# Side-chain replacements in a nanobody against 7,8-dihydroneopterin aldolase

The target was bacterial 7,8-dihydroneopterin aldolase.

Target sequence: MDIIRISGIKSFGHHGALPEEKRLGQRFTVSVDLEIDTRPAAAADNLKLTVNYADVIREVEGQLTGKPVYLIETLAQQIAARILGTFMVVKAVTVEVNKPFAPVAAEFDSISVKIRRERV

Starting nanobody: QVQLQESGGGLVQAGGSLRLSCTTSGFTVSDYLLSWFRQAPGEEREFVGRIYGSSGSTRYADSVKGRFTISRDNAKNTFYLQMNSLKTEDTAVYYCAAISAEEPRMYWGQGTQVTVSS

Structure prediction before any mutation:
Amino acid sequence: MDIIRISGIKSFGHHGALPEEKRLGQRFTVSVDLEIDTRPAAAADNLKLTVNYADVIREVEGQLTGKPVYLIETLAQQIAARILGTFMVVKAVTVEVNKPFAPVAAEFDSISVKIRRERV
Amino acid sequence: QVQLQESGGGLVQAGGSLRLSCTTSGFTVSDYLLSWFRQAPGEEREFVGRIYGSSGSTRYADSVKGRFTISRDNAKNTFYLQMNSLKTEDTAVYYCAAISAEEPRMYWGQGTQVTVSS
């Protein structure tokens, strides 16, 4: 299955279980891999047979700036469902949510969740 | 078991209005992403709009933005597509659909025909 990758979608949100995360917010970075058969669109040179990247980015940003959730696992699941429930040409989606500046008392580069979902 | 049933389709003149209903059962509406799709003959099924079950926020395809409105009535387990300023290009079978984040299975209604005459 061919993959269309959109990397590094950045937006500010208030997701998290900690009071300072909810009150102050933080930057989130999301990358998505869209599993699509690109051959029909490429053969016909037809945008209707593939996915509009701007629309996918808009869905991800809408979730990031929307109703706060406690877990980035939940955020990733919600992003996957928005993509699968909107873009029928997408057969499966892999979503990675990063919190590069999570407020924990530890040294690390980032905390992330990566999930793959397909329609059941 | 999750079920969706559309109603309200029919024939309407261009410039007119029509309201479709989708009655749902077998799930809690707030737990699902609820969407309208449409399919014209010989075309792929096209996203029309969505209402997010928990927040009530909506999103629309550019082709219908400003003309169509999605709303819901949780007490009746029903959500609606209000279609205004209809164009002949809006002629299609309209489907309601539901998906959850936890197990992303798409559930579809049977569809209802909307025909817009000039």

Every structure and outcome here came from computational prediction, and none was confirmed by experiment.

## 1. R105N

With R105N in the nanobody's CDR3, the modelled interface deteriorated sharply. The arginine had rested against target V120, whereas the asparagine variant could not be placed reliably. A short polar side chain may have been a poor substitute for arginine's long aliphatic stem.

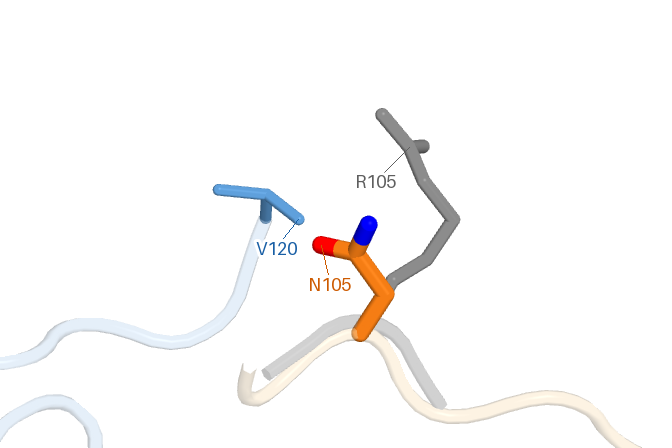
R105N beside target V120, with the old side chain in gray, the new one in orange and the target in blue. Throughout, dashed lines are the polar contacts of just the one model drawn; some don't hold up in repeat predictions, and the text doesn't count them.

## 2. R105W

Tryptophan at the same position, R105W, ranked far worse than the starting design. No dependable binding mode emerged, so a large nonpolar surface was apparently not enough to replace arginine against target V120.

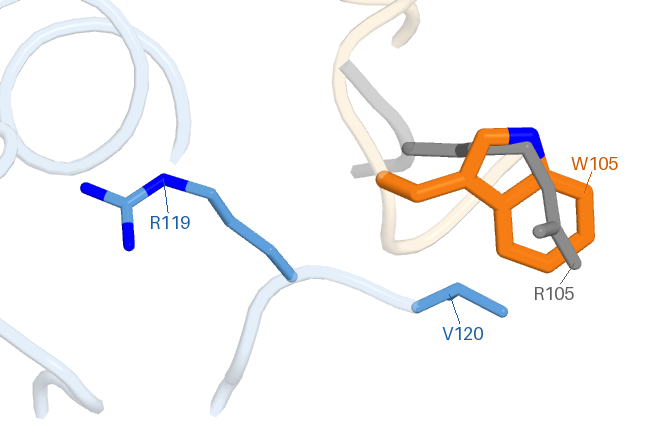
R105W overlaid on the starting pose, near target R119 and V120.

## 3. S35H

The CDR1 replacement S35H ranked far worse. The serine had only grazed target G85, and with histidine the nanobody's placement became uncertain. The ring may have needed more room than this site offered.

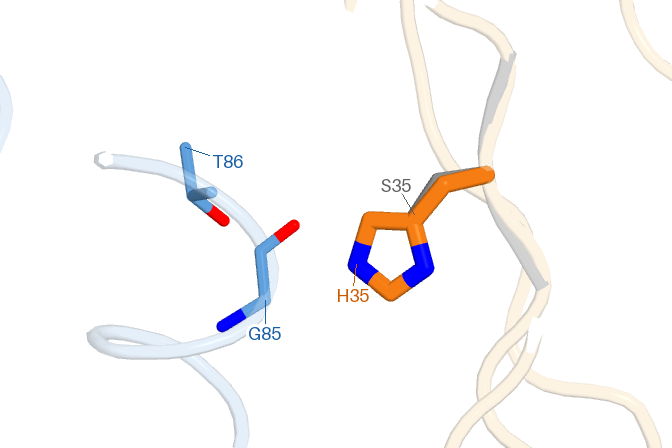
S35H superimposed on the starting pose, with target G85 and T86.

## 4. I99V

I99V in CDR3 caused a large deterioration of the modelled interface. Isoleucine had lain against target L84 and G85. Valine is only one carbon smaller, yet it gave no reliable complex, suggesting that reach mattered here.

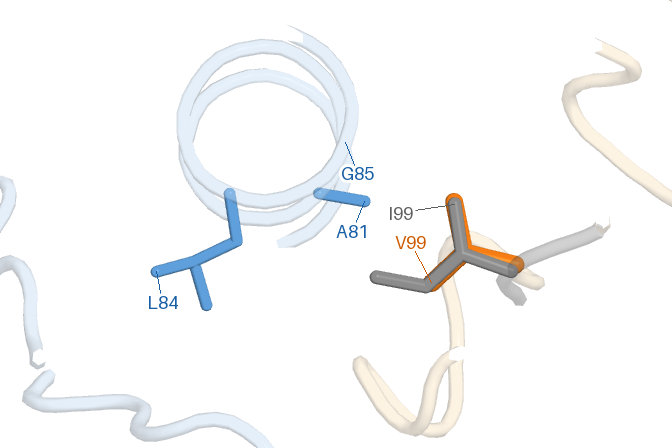
I99V with target A81, L84 and G85.

## 5. R50T and I99V

Combining R50T in CDR2 with I99V also ranked far worse. Nanobody R50 had formed a salt bridge with target E59 and a hydrogen bond to target T86, despite lying near the target's positive R82. Threonine could not supply that salt bridge, but I99V alone had already left the pose uncertain, so the cost of R50T could not be separated out.

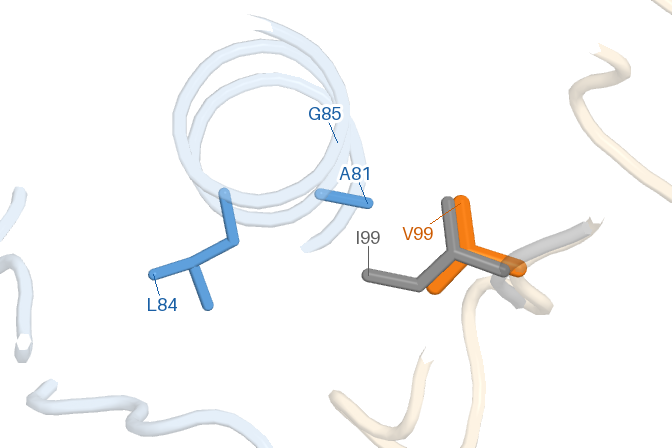
I99V from the double variant, overlaid on the starting pose near target A81, L84 and G85.

## 6. S100I

The modelled interface deteriorated badly with S100I in CDR3. Serine had made only marginal contact with target A81, and the variant had no trustworthy pose. The contacts did not explain this, although a branched side chain might have disturbed the loop.

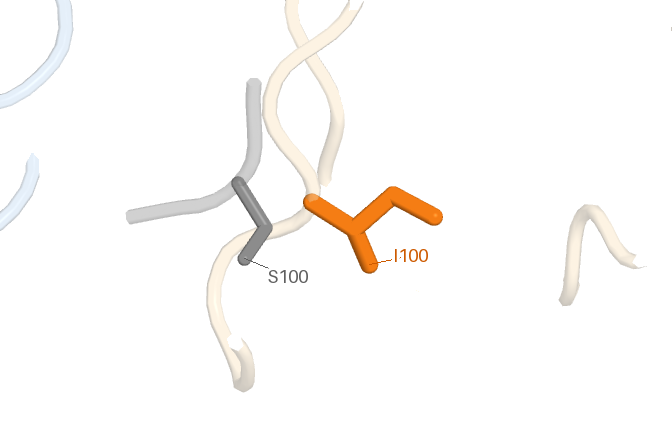
S100I laid onto the starting pose, with no target residue close enough to draw.

## 7. R105M

R105M ranked far worse, leaving the starting design as the current lead. Methionine is long and flexible enough to imitate the arginine stem beside target V120, but the complex was again unresolved. Since asparagine, tryptophan and methionine are all neutral, arginine's charged head may have mattered in a way its packing did not reveal.

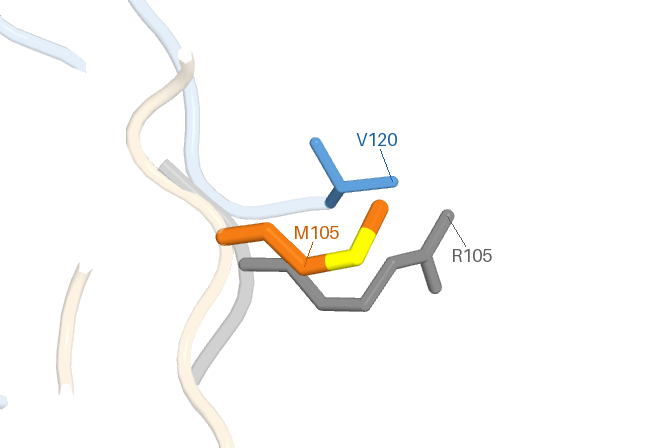
R105M next to target V120.

## 8. P104F

With P104F in CDR3, the modelled interface improved, and this variant became the current lead. Proline had touched target L84 and R117 and shared a backbone hydrogen bond with target V120. Phenylalanine kept all of these and also reached Q77, A80 and A81 on the target helix. Small alanines leave space for a ring to lie against a helix, which probably explained the gain.

Nearby, nanobody A101 gained a backbone hydrogen bond to target Q77, while nanobody E103 and M106 lost their packing against target V120 and R119, respectively.

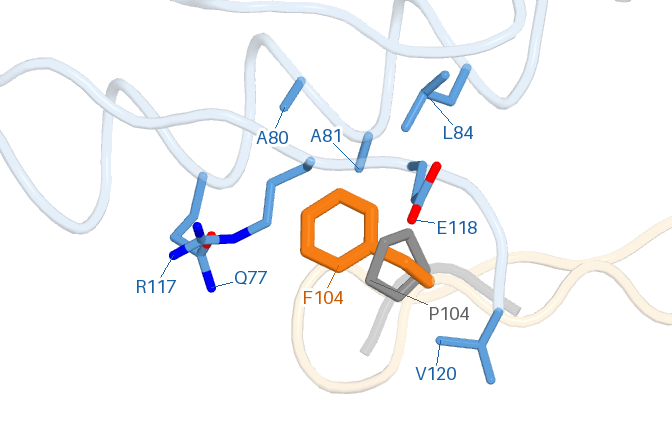
P104F among target Q77, A80, A81, L84, R117 and V120.

## 9. I99L

I99L left the ranking essentially unchanged and was not kept. The side chain traded target L84 and G85 for A81. Nanobody M106 regained target R119 but left G85, and nanobody L33 and A101 lost packing against target R82 and Q77, respectively. Leucine seemed to redistribute the contacts without a net benefit.

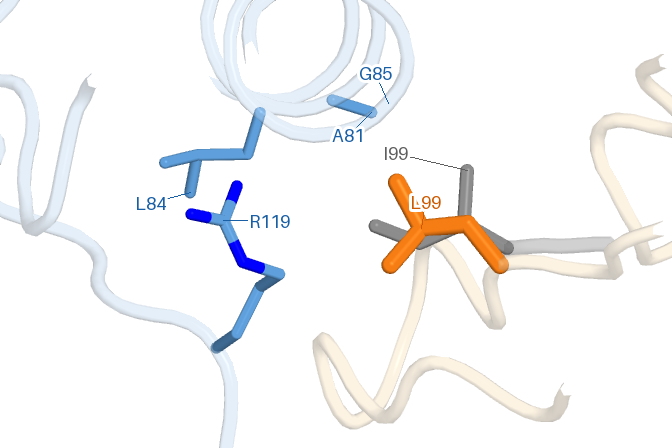
I99L with target A81, L84, G85 and R119.

## 10. A101I

The CDR3 replacement A101I ranked better and joined P104F in the current lead. The backbone hydrogen bond to target Q77 survived, while packing shifted from Q77 to A81, and nanobody M106 again met target R119. The larger aliphatic group plausibly covered the helix more fully.

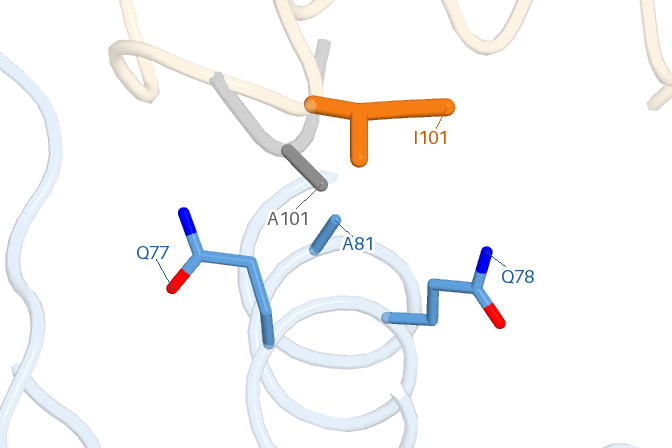
A101I beside target Q77, Q78 and A81.

## 11. I99S and I101F

Together, I99S and I101F made the modelled interface deteriorate severely. The two isoleucines had covered target A81, L84 and G85, and without them no convincing pose was found. A small polar residue at 99 was a likely culprit given the valine result, but the ring at 101 could also have contributed.

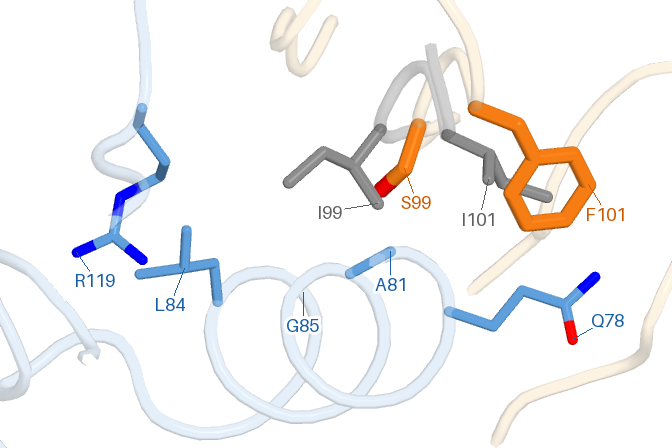
I99S and I101F overlaid on the earlier pose, with target Q78, A81, L84, G85 and R119.

## 12. F104D

F104D ranked far worse than the current lead. Phenylalanine had spanned target Q77, A80, A81, L84 and R117, whereas the aspartate variant could not be positioned with confidence. Any attraction to target R117 was presumably outweighed by losing the ring and putting a charge on a largely nonpolar patch.

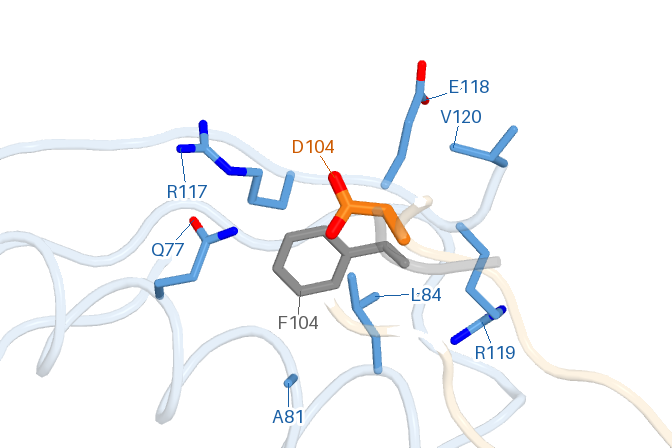
F104D superimposed on the earlier pose, near target Q77, A81, L84, R117 and V120.

## 13. Y52F and I99L

Pairing Y52F in CDR2 with I99L improved the modelled interface, and both were carried forward. Without its hydroxyl, residue 52 lost a hydrogen bond to target R82 but still lay against that residue. Leucine at 99 contacted target A81 and L84 in place of L84 and G85.

Nanobody L33 moved from target R82 to G85, and target T86 lost both its packing with nanobody F37 and its hydrogen bond from nanobody R50. I99L had been neutral in an earlier background and Y52F was never tried alone, so the gain could only be assigned to the pair.

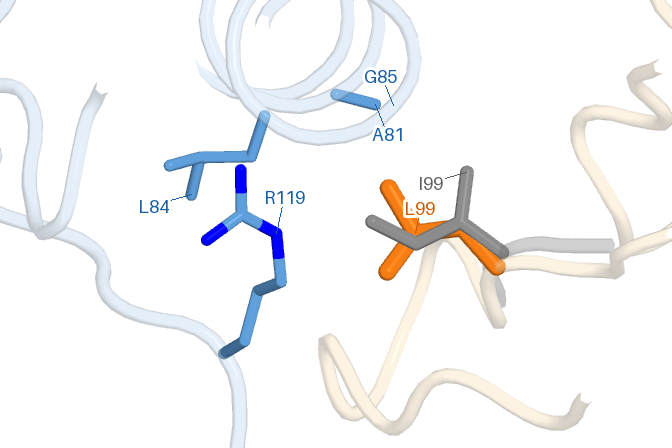
I99L from the paired replacements, with target A81, L84, G85 and R119.

## 14. I101A

The reversion I101A ranked worse, so isoleucine stayed. Alanine preserved the backbone hydrogen bond to target Q77 but gave up the contact with target A81. This supported the idea that side-chain bulk added something beyond the backbone interaction.

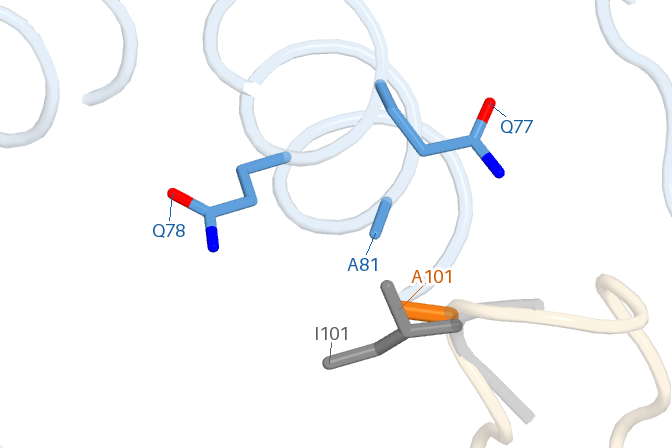
I101A near target Q77, Q78 and A81.

## 15. S35I and F52Y

A steep deterioration of the modelled interface followed S35I with F52Y. Isoleucine pressed against target G85, and tyrosine stayed on target R82 while hydrogen bonding to target Q63 and the backbone of Q78. However, nanobody L33 lost target G85, and nanobody M106 lost target M88.

Tyrosine had been tolerated in earlier leads and histidine at 35 had not, so crowding at 35 seemed the likelier cause, though this variant did not isolate it.

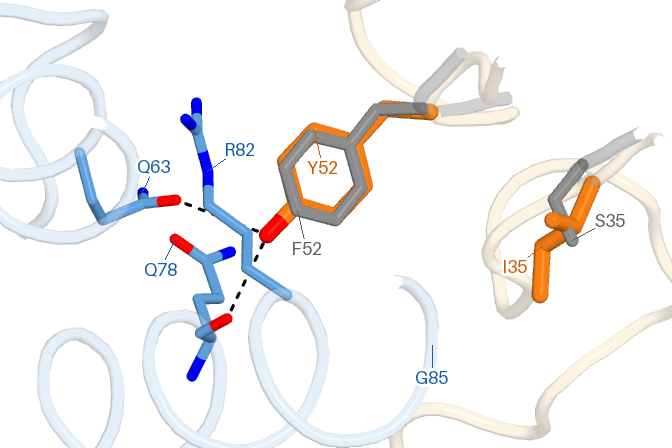
S35I and F52Y with target Q63, Q78, R82 and G85.

## 16. S57D

The ranking held about level with S57D in CDR2, and the current lead was retained. Serine had scarcely reached target R82, while aspartate formed a salt bridge with it. The cost of stripping water from both charges may have cancelled the attraction.

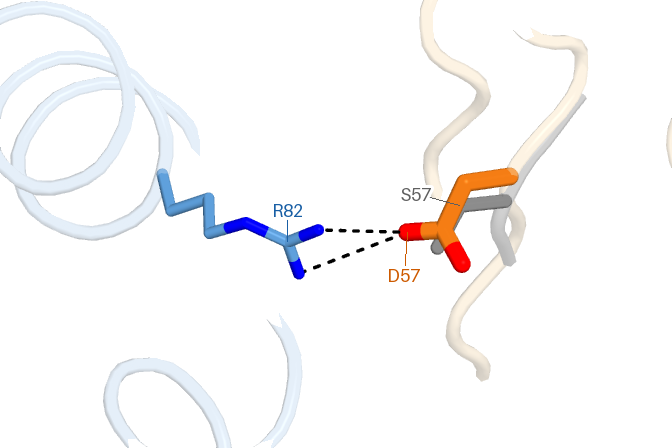
S57D beside target R82.

## 17. I101L

I101L made no appreciable difference to the ranking and was not adopted. Leucine kept the backbone hydrogen bond to target Q77 but lost the packing against A81, and nanobody L33 lost target G85. Alanine had also lacked the A81 contact and ranked worse, so that contact alone could not explain the preference for a larger residue.

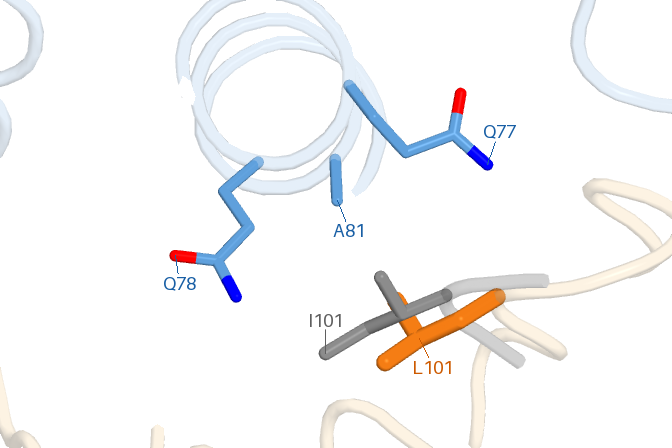
I101L with target Q77, Q78 and A81.

## 18. E103T

E103T in CDR3 ranked better and became the current lead. Both glutamate and threonine only brushed target V120, so the contacts offered no explanation. Removing a charge or altering the loop's conformational preferences might have helped.

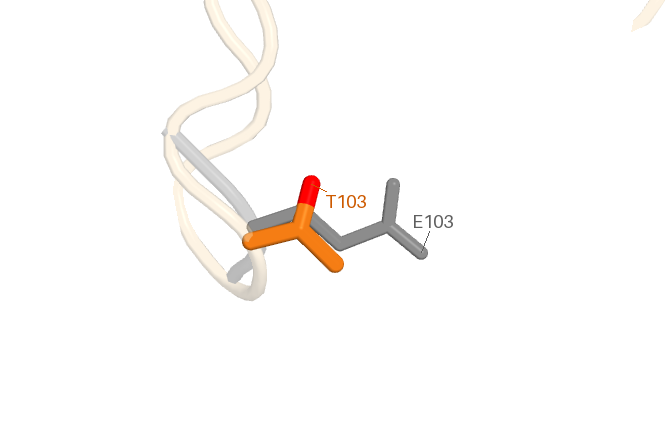
E103T, with no target residue near enough to be shown.

## The resulting design

The best design overall carried Y52F, I99L, A101I, E103T and P104F. It ranked far better than the start, and its interface was predicted with confidence.

Final sequence: QVQLQESGGGLVQAGGSLRLSCTTSGFTVSDYLLSWFRQAPGEEREFVGRIFGSSGSTRYADSVKGRFTISRDNAKNTFYLQMNSLKTEDTAVYYCAALSIETFRMYWGQGTQVTVSS

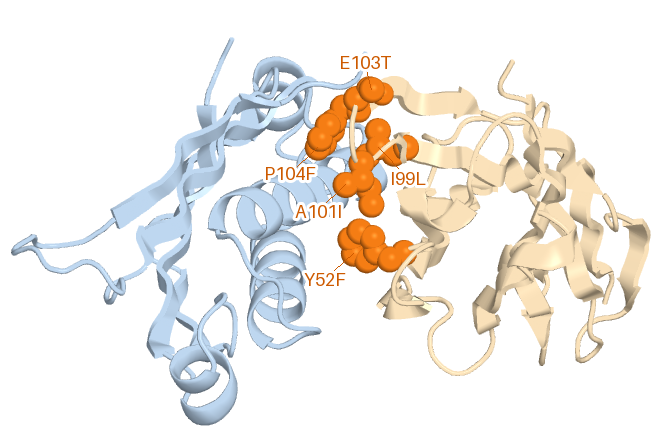
The final complex, with the target in pale blue, the nanobody in pale orange and the changed side chains as orange spheres.

## What this target wants from a binder

The predictions favored nonpolar CDR3 coverage of the target helix from Q77 to L84. That meant phenylalanine at nanobody position 104, leucine or isoleucine at 99, and either of those two over alanine at 101. In the final model, backbone hydrogen bonds tied nanobody I101 and E102 to target Q77, and nanobody F104 to target V120. Arginine was preferred at 105, and threonine over glutamate at 103.

Around that core, nanobody F37, M106 and W108 gathered on target M88, nanobody F47 met target T86, and nanobody R50 and R59 paired with target E59, although none of these was varied alone. An aromatic ring at 52 lay against target R82, with phenylalanine favored in combination with L99.

The predictions argued against shortening nanobody residue 99, putting aspartate at 104, replacing R105 with a neutral residue, or enlarging S35 or S100. Extra polar contacts were no guarantee of progress, since a new salt bridge to target R82 left the ranking where it was.